# Nanobody design review: alkylmercury lyase

The target is alkylmercury lyase from Mycobacteriales.

Target sequence: MMNLEILYVPGCPNAAVLDQRLRRAATGQPMELHIAHRVVEDVDRARVTGMAGSPTLLVDGRDPFAIPGQAPSLSCRLYPREDGGLDGAPSVAVLHEALFPLAARS

Starting nanobody, numbered sequentially rather than by an antibody scheme: EVQLVESGGGLVQPGGSLTLSCAASGSIPSNIVMAWYRQAPGKKRELVAGISSDGGIYYMDSVKGRFTISRDNAKNSVYLQMNSLRAEDTAVYYCAAIEIYPDGSVDYWGQGTLVTVSS

The two are predicted to dock like this:
Amino acid sequence: MMNLEILYVPGCPNAAVLDQRLRRAATGQPMELHIAHRVVEDVDRARVTGMAGSPTLLVDGRDPFAIPGQAPSLSCRLYPREDGGLDGAPSVAVLHEALFPLAARS
Amino acid sequence: EVQLVESGGGLVQPGGSLTLSCAASGSIPSNIVMAWYRQAPGKKRELVAGISSDGGIYYMDSVKGRFTISRDNAKNSVYLQMNSLRAEDTAVYYCAAIEIYPDGSVDYWGQGTLVTVSS
């Protein structure tokens, strides 16, 4: 079982998008997902939880998309798309790679 | 419709600085993301930086620490401060506007402004 947390600010439409994409990314996999939704309303809570913009995904307590110097943030988190656009959540393909990296699956 | 007008491109020496500006006009959605893209000759257009209406920021790895994106919502303008410029930064820079919800593809493009970094 894999423990996932979606950290988000109130009213963020991309938290539901992230949840939907996580479930699609896990389709056909034998592993069960446990997805928790955590509302984060202030910068101190973002710092403690590791929210670096809304939404943030934690996979077993770690942000797979973390970058050096990443700061806590309540603002919209921007994820690059493969086609050159920007998205409010990682794509299904990117999430699949984050959840099921080849090394961890072997 | 959103119209985007870039300015600030030019010729600069390696290590120099430029500030690009982009003014947006028209029917601008309140949740619009503004971004800078660049395209060097013979290369695909690439995302350089983006900024959401509430200040969320993205930078590509090669420009982080050298470029700073900022936004003035009252003026519907976005800026790219480019420092420590290198020859590899030579490109046409495009302003872009993106409605993230529901899908985040680029909805509007500016005409482009040329930045040349040459010794």

Every structure and binding outcome described here is a computed prediction, not a measurement.

## CDR3 and CDR1 along the target's 84–87 strand

The first candidate makes the replacement D107Y in CDR3 and is a better predicted binder than the starting design. Asp107 has no steady contact with the target, whereas Tyr107 lies against target Gly85 and hydrogen-bonds to the backbone of target Leu86. The longer side chain appears to reach a strand that aspartate cannot.

Other contacts shift too. Binder Asp103 and Gly104 lose their backbone hydrogen bonds to target Arg81 and Leu86, respectively. Binder Pro102 now touches target Val17 and accepts a backbone hydrogen bond from target Arg21, and binder Asp54 gains packing against target Cys76. This candidate becomes the incumbent.

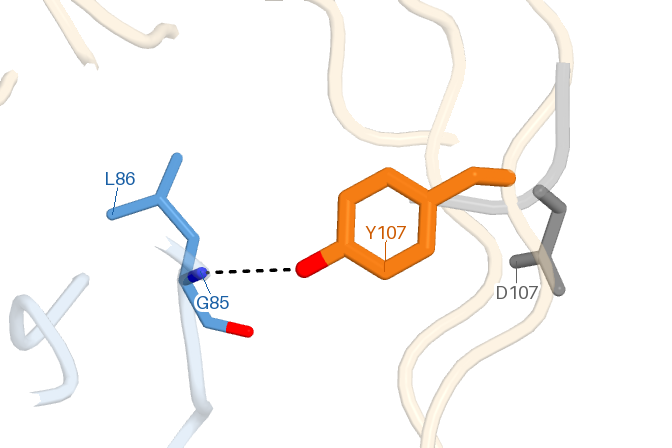
D107Y beside target Gly85 and Leu86, with the old side chain in gray, the new one in orange and target residues in blue. These views use one predicted model apiece and draw its polar contacts as dashes; some don't hold up in repeat predictions, and the text doesn't count them.

With V33W+I100L, in CDR1 and CDR3, computed binding goes up. Val33 touches only target Leu78, while Trp33 spreads across target Cys76, Leu78, Asp87 and Gly88. Leu100 rests against target Asp87 as Ile100 does, and binder Ser52 gains contact with target Cys76. The broad indole ring plausibly covers more of this patch, but neither replacement is tested alone here, so the credit belongs to the pair. Both are carried forward.

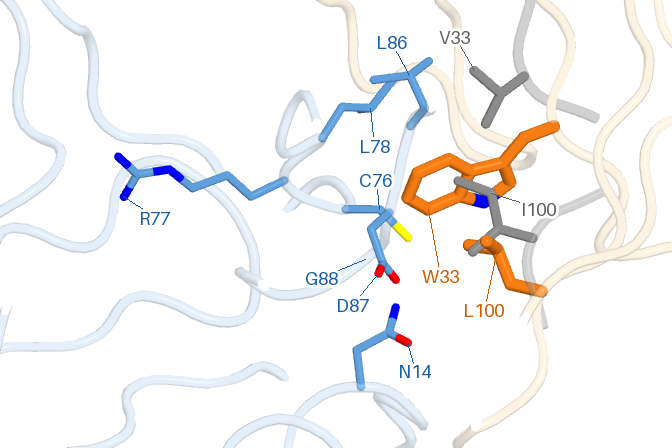
V33W+I100L with target Asn14, Cys76, Arg77, Leu78, Leu86, Asp87 and Gly88.

## CDR2 beside the target's 75–78 loop

The CDR2 replacement G50V gives a far poorer predicted binder than the incumbent. Gly50 only grazes target Leu78 and Leu86, and with valine the nanobody cannot be placed on the target with confidence. Although two leucines might seem to welcome a hydrophobic neighbor, there is probably no room for a branched side chain.

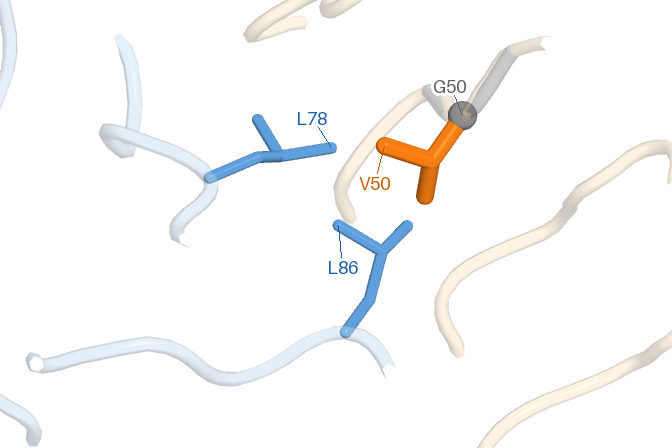
G50V laid onto the incumbent's pose, with target Leu78 and Leu86.

G55L, further along CDR2, is inferior by the score. Glycine and leucine both merely brush target Ser75, so the added bulk brings no new packing. The contacts do not explain the decline, though the loop may favor glycine's backbone freedom.

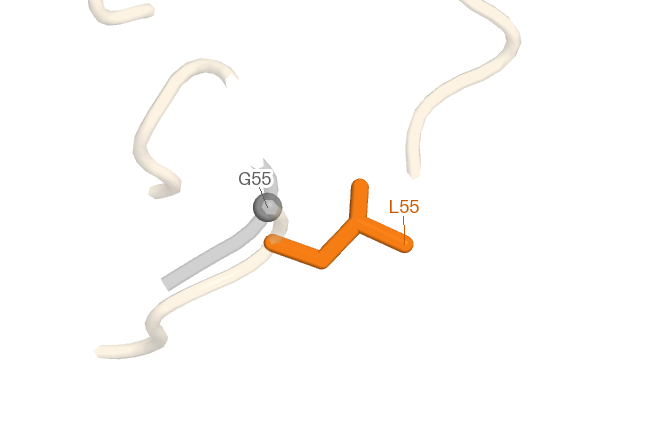
G55L, with no target residue close enough to be drawn.

The next candidate carries G56V, also in CDR2, and computed binding goes down sharply. Gly56 makes glancing contact with target Ser75, Cys76 and Leu78, while the valine variant yields no reliable complex. Valine may crowd the target loop or strain the binder's own backbone. The incumbent keeps all three glycines.

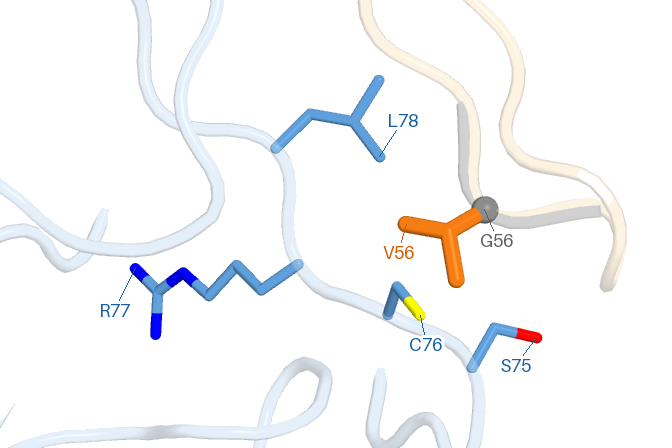
G56V laid onto the incumbent's pose, with target Ser75, Cys76, Arg77 and Leu78.

## The binder's tyrosines around target Leu86

Y107L in CDR3 is expected to make a much weaker binder. The incumbent's Tyr107 hydrogen-bonds to the backbone of target Leu86, but leucine has no polar side-chain group and makes no steady contact. The bond between binder Pro102 and target Arg21 also disappears. Hydrophobic bulk alone seems insufficient here.

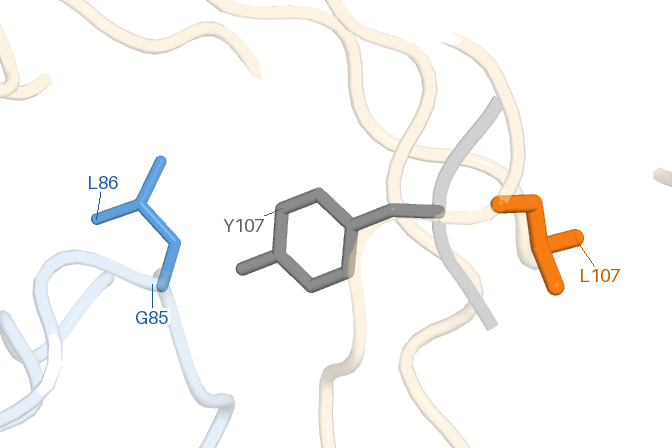
Y107L with target Gly85 and Leu86.

Y58A+Y107F, spanning CDR2 and CDR3, is far inferior by the score. No dependable binding mode emerges, so only the old contacts offer clues. Alanine removes the ring that binder Tyr58 lays against target Leu78, Pro80 and Leu86, and phenylalanine removes the hydroxyl with which Tyr107 can bond to the target backbone. Either loss, or both, could be responsible.

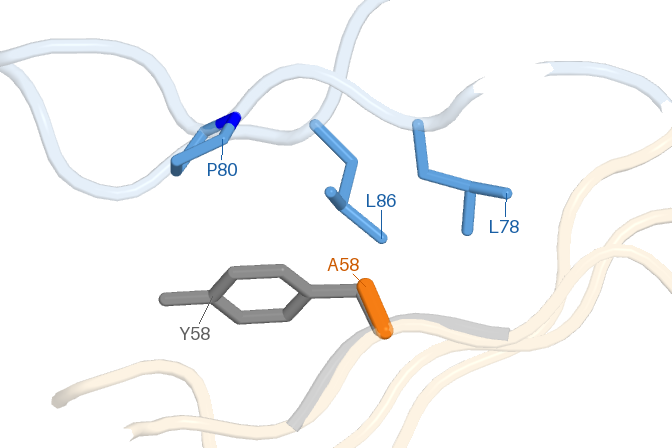
Y58A laid onto the incumbent's pose, with target Leu78, Pro80 and Leu86.

Computed binding drops steeply with the CDR2 pair I57T+Y58H. Ile57 makes only marginal contact with target Leu78, whereas Tyr58 covers the nonpolar patch just described, and the variant's placement is uncertain. A smaller, more polar histidine may suit that patch poorly, although an effect of Thr57 cannot be excluded. The incumbent retains both tyrosines.

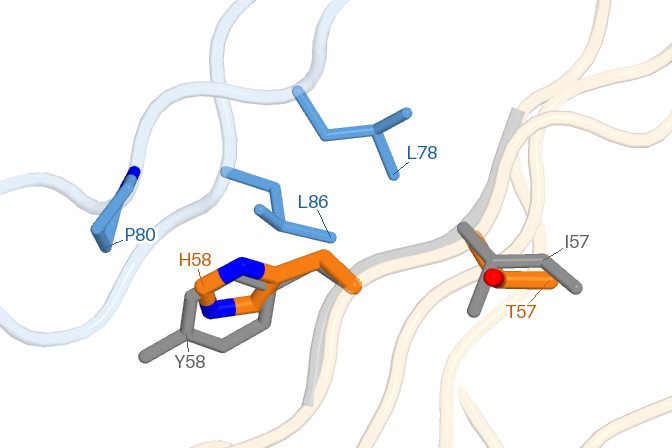
I57T+Y58H laid onto the incumbent's pose, with target Leu78, Pro80 and Leu86.

## Behind the CDR1 contact and along the strand edge

M34F, next to binder Trp33 in CDR1, is superior by the score. Neither methionine nor phenylalanine contacts the target steadily, so the interface offers no direct explanation. This position usually points into a nanobody's core, where phenylalanine might help support CDR1. The replacement joins D107Y, V33W and I100L in the incumbent.

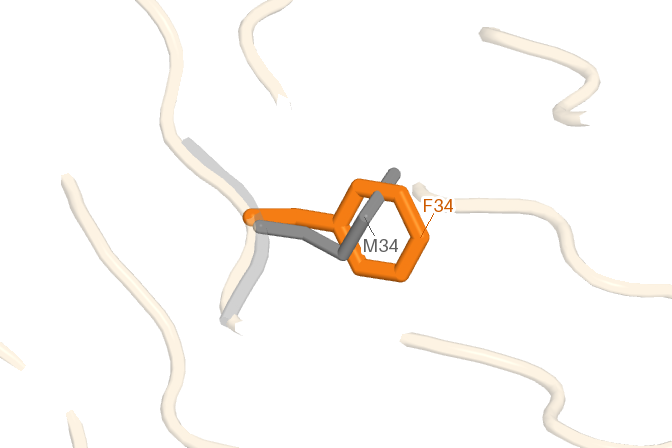
M34F, with no target residue near enough to be shown.

On this background, Y107Q in CDR3 gives a poorer predicted binder. Glutamine can donate a hydrogen bond, yet it loses tyrosine's bond to target Leu86 and finds no lasting partner. It may be too short or too flexible to do the same job.

Nearby, binder Trp33 trades target Gly88 for Leu86, while binder Leu100 and Tyr101 pick up target Gly88 and Pro13, respectively. Binder Ser52 loses its packing against target Cys76, as does binder Pro102 against target Val17. Tyr107 stays.

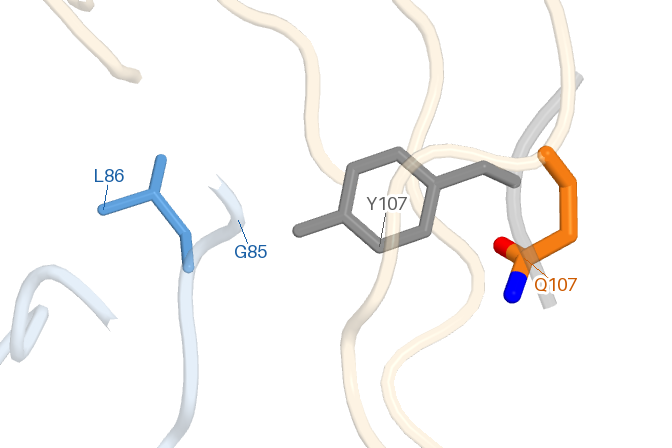
Y107Q with target Gly85 and Leu86.

## The target's loop, helix and strand

D54T+P102Y changes CDR2 and CDR3 together and is expected to be a far weaker binder. Thr54 keeps aspartate's packing against target Cys76 and its hydrogen bond to that residue's backbone, but meets target Ser75 through a backbone hydrogen bond in place of packing. Binder Ser52 likewise switches from packing against target Cys76 to bonding with its backbone.

On the target's helix, binder Tyr102 still touches Val17 and adds packing and a hydrogen bond with Gln20, but loses the bond to Arg21. These exchanges do not readily explain so large a decline or show which replacement causes it.

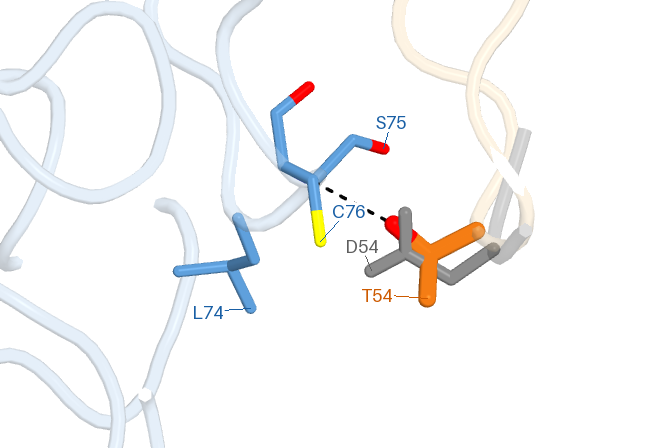
D54T with target Leu74, Ser75 and Cys76.

W33V+Y107L, in CDR1 and CDR3, is inferior to the incumbent by the score. Val33 retains only target Leu78 from tryptophan's wide footprint, and Leu107 lacks the bond to target Leu86. Binder Leu100 gains contact with target Leu78, Leu86 and Gly88, perhaps by moving into vacated space. Meanwhile, binder Tyr37 loses packing against target Gly84, and binder Ser52 against target Cys76 and Leu78. Because Y107L is unfavorable by itself, this candidate does not establish the value of Trp33.

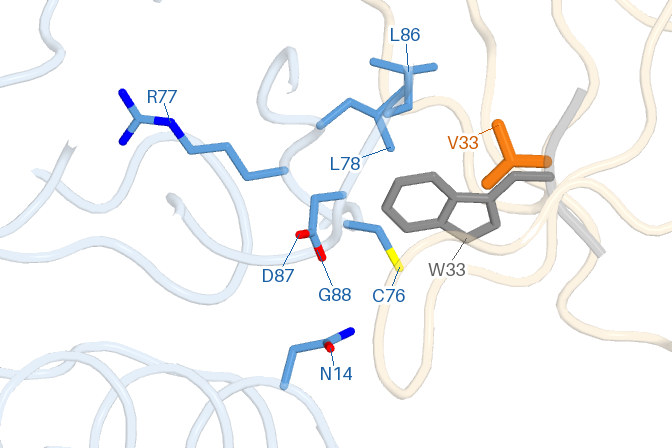
W33V with target Asn14, Cys76, Arg77, Leu78, Leu86, Asp87 and Gly88.

With G50Y+P102V, in CDR2 and CDR3, computed binding goes down greatly. The complex cannot be modelled with confidence. Tyrosine puts a large ring where Gly50 skims target Leu78 and Leu86, and valine replaces the proline that engages target Val17 and Arg21. Crowding at position 50 would agree with G50V, but the two effects are not separated.

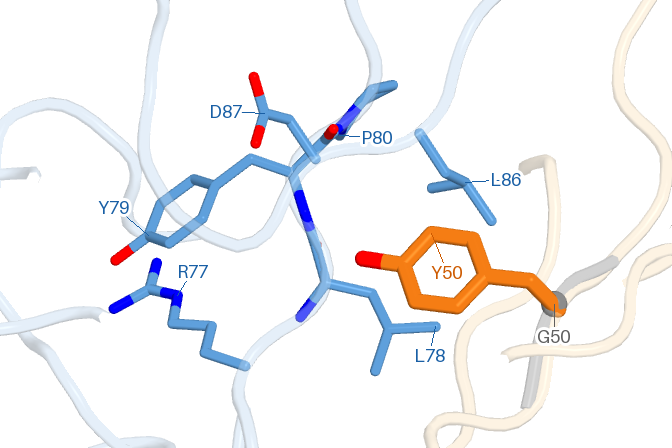
G50Y laid onto the incumbent's pose, with target Arg77, Leu78, Tyr79, Pro80, Leu86 and Asp87.

D54S alone, in CDR2, is a much poorer predicted binder. Serine keeps the packing against target Ser75 and the hydrogen bond to the backbone of target Cys76, but no longer packs against that cysteine. It adds a backbone hydrogen bond to target Ser75, and binder Ser52 gains a bond to the target Cys76 backbone. Such modest changes explain the result poorly. Both serine and the earlier threonine lack aspartate's carboxylate, so its charge or shape may matter, although no salt bridge is seen.

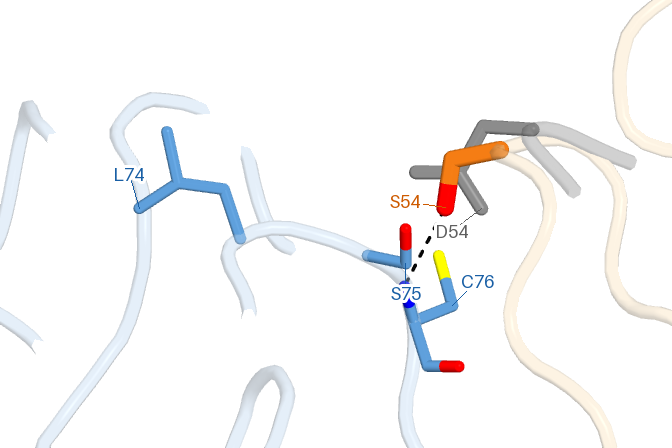
D54S with target Leu74, Ser75 and Cys76.

G50Y+P102N, again in CDR2 and CDR3, is far inferior by the score. This variant also has no trustworthy placement on the target. Asparagine removes the rigid, nonpolar proline ring that sits against target Val17. However, every candidate that enlarges Gly50 fares similarly, so crowding near target Leu78 and Leu86 could suffice, and the effect of Asn102 remains unknown.

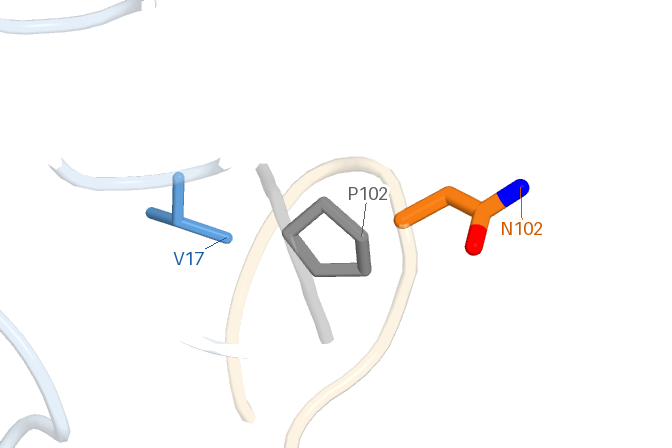
P102N laid onto the incumbent's pose, with target Val17.

Y107L, now made on the incumbent containing Phe34, is expected to be a weaker binder. Leucine again gives up the hydrogen bond to the backbone of target Leu86 and makes no steady contact in return. The penalty is smaller than with Met34, but it runs in the same direction, and the incumbent stands.

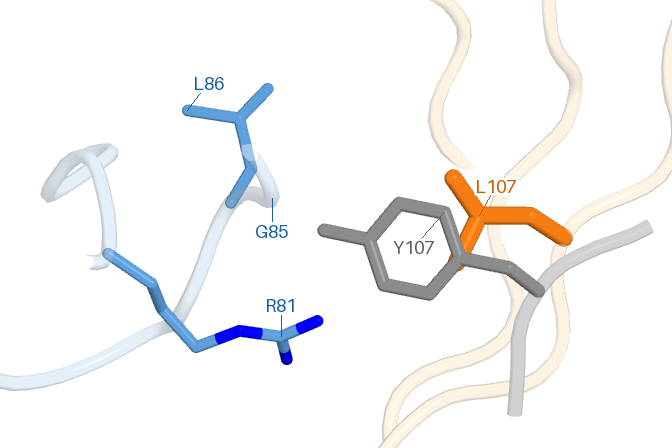
Y107L with target Arg81, Gly85 and Leu86.

## The whole interface

The best design carries V33W+M34F+I100L+D107Y. It is a far better predicted binder than the starting nanobody, and its modelled interface is moderately confident.

Final sequence: EVQLVESGGGLVQPGGSLTLSCAASGSIPSNIWFAWYRQAPGKKRELVAGISSDGGIYYMDSVKGRFTISRDNAKNSVYLQMNSLRAEDTAVYYCAAIELYPDGSVYYWGQGTLVTVSS

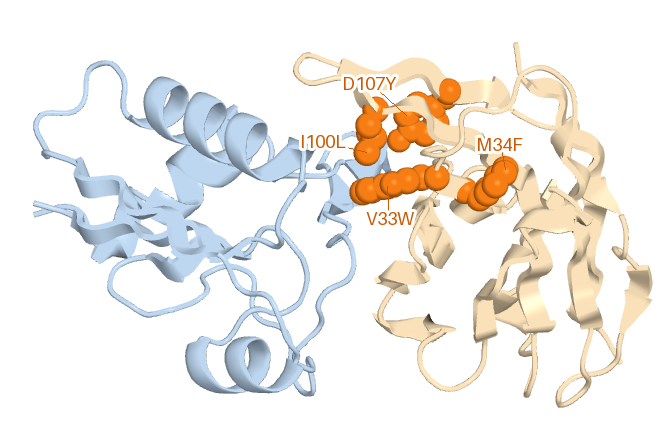
The whole final complex, with the target in pale blue, the binder in pale orange and the side chains that differ from the start as orange spheres.

The predictions favor a binder that covers target Leu78, Pro80 and Leu86 with aromatic and aliphatic side chains. Binder Trp33, Leu47, Tyr58 and Ile98 provide that cover, flanked by Ser52 against target Cys76 and Leu78 and by Leu100 against target Asp87. Trp33 and Leu100 are supported as a pair, while Phe34 helps without a steady contact of its own.

Around this patch, the favored design hydrogen-bonds to the target's backbone: binder Tyr107 to Leu86, binder Asp54 to Cys76 and the untested framework Tyr37 to Gly84. Single replacements support tyrosine at 107 over aspartate, leucine or glutamine, and aspartate at 54 over serine. Tyr58 and the helix-facing Pro102 are reasonable to retain in the binder, although both are changed only in combinations.

The predictions disfavor added bulk at binder Gly50 and Gly56 most strongly, and at Gly55 less so. A glycine that scarcely touches this target should not be assumed to mark a space worth filling.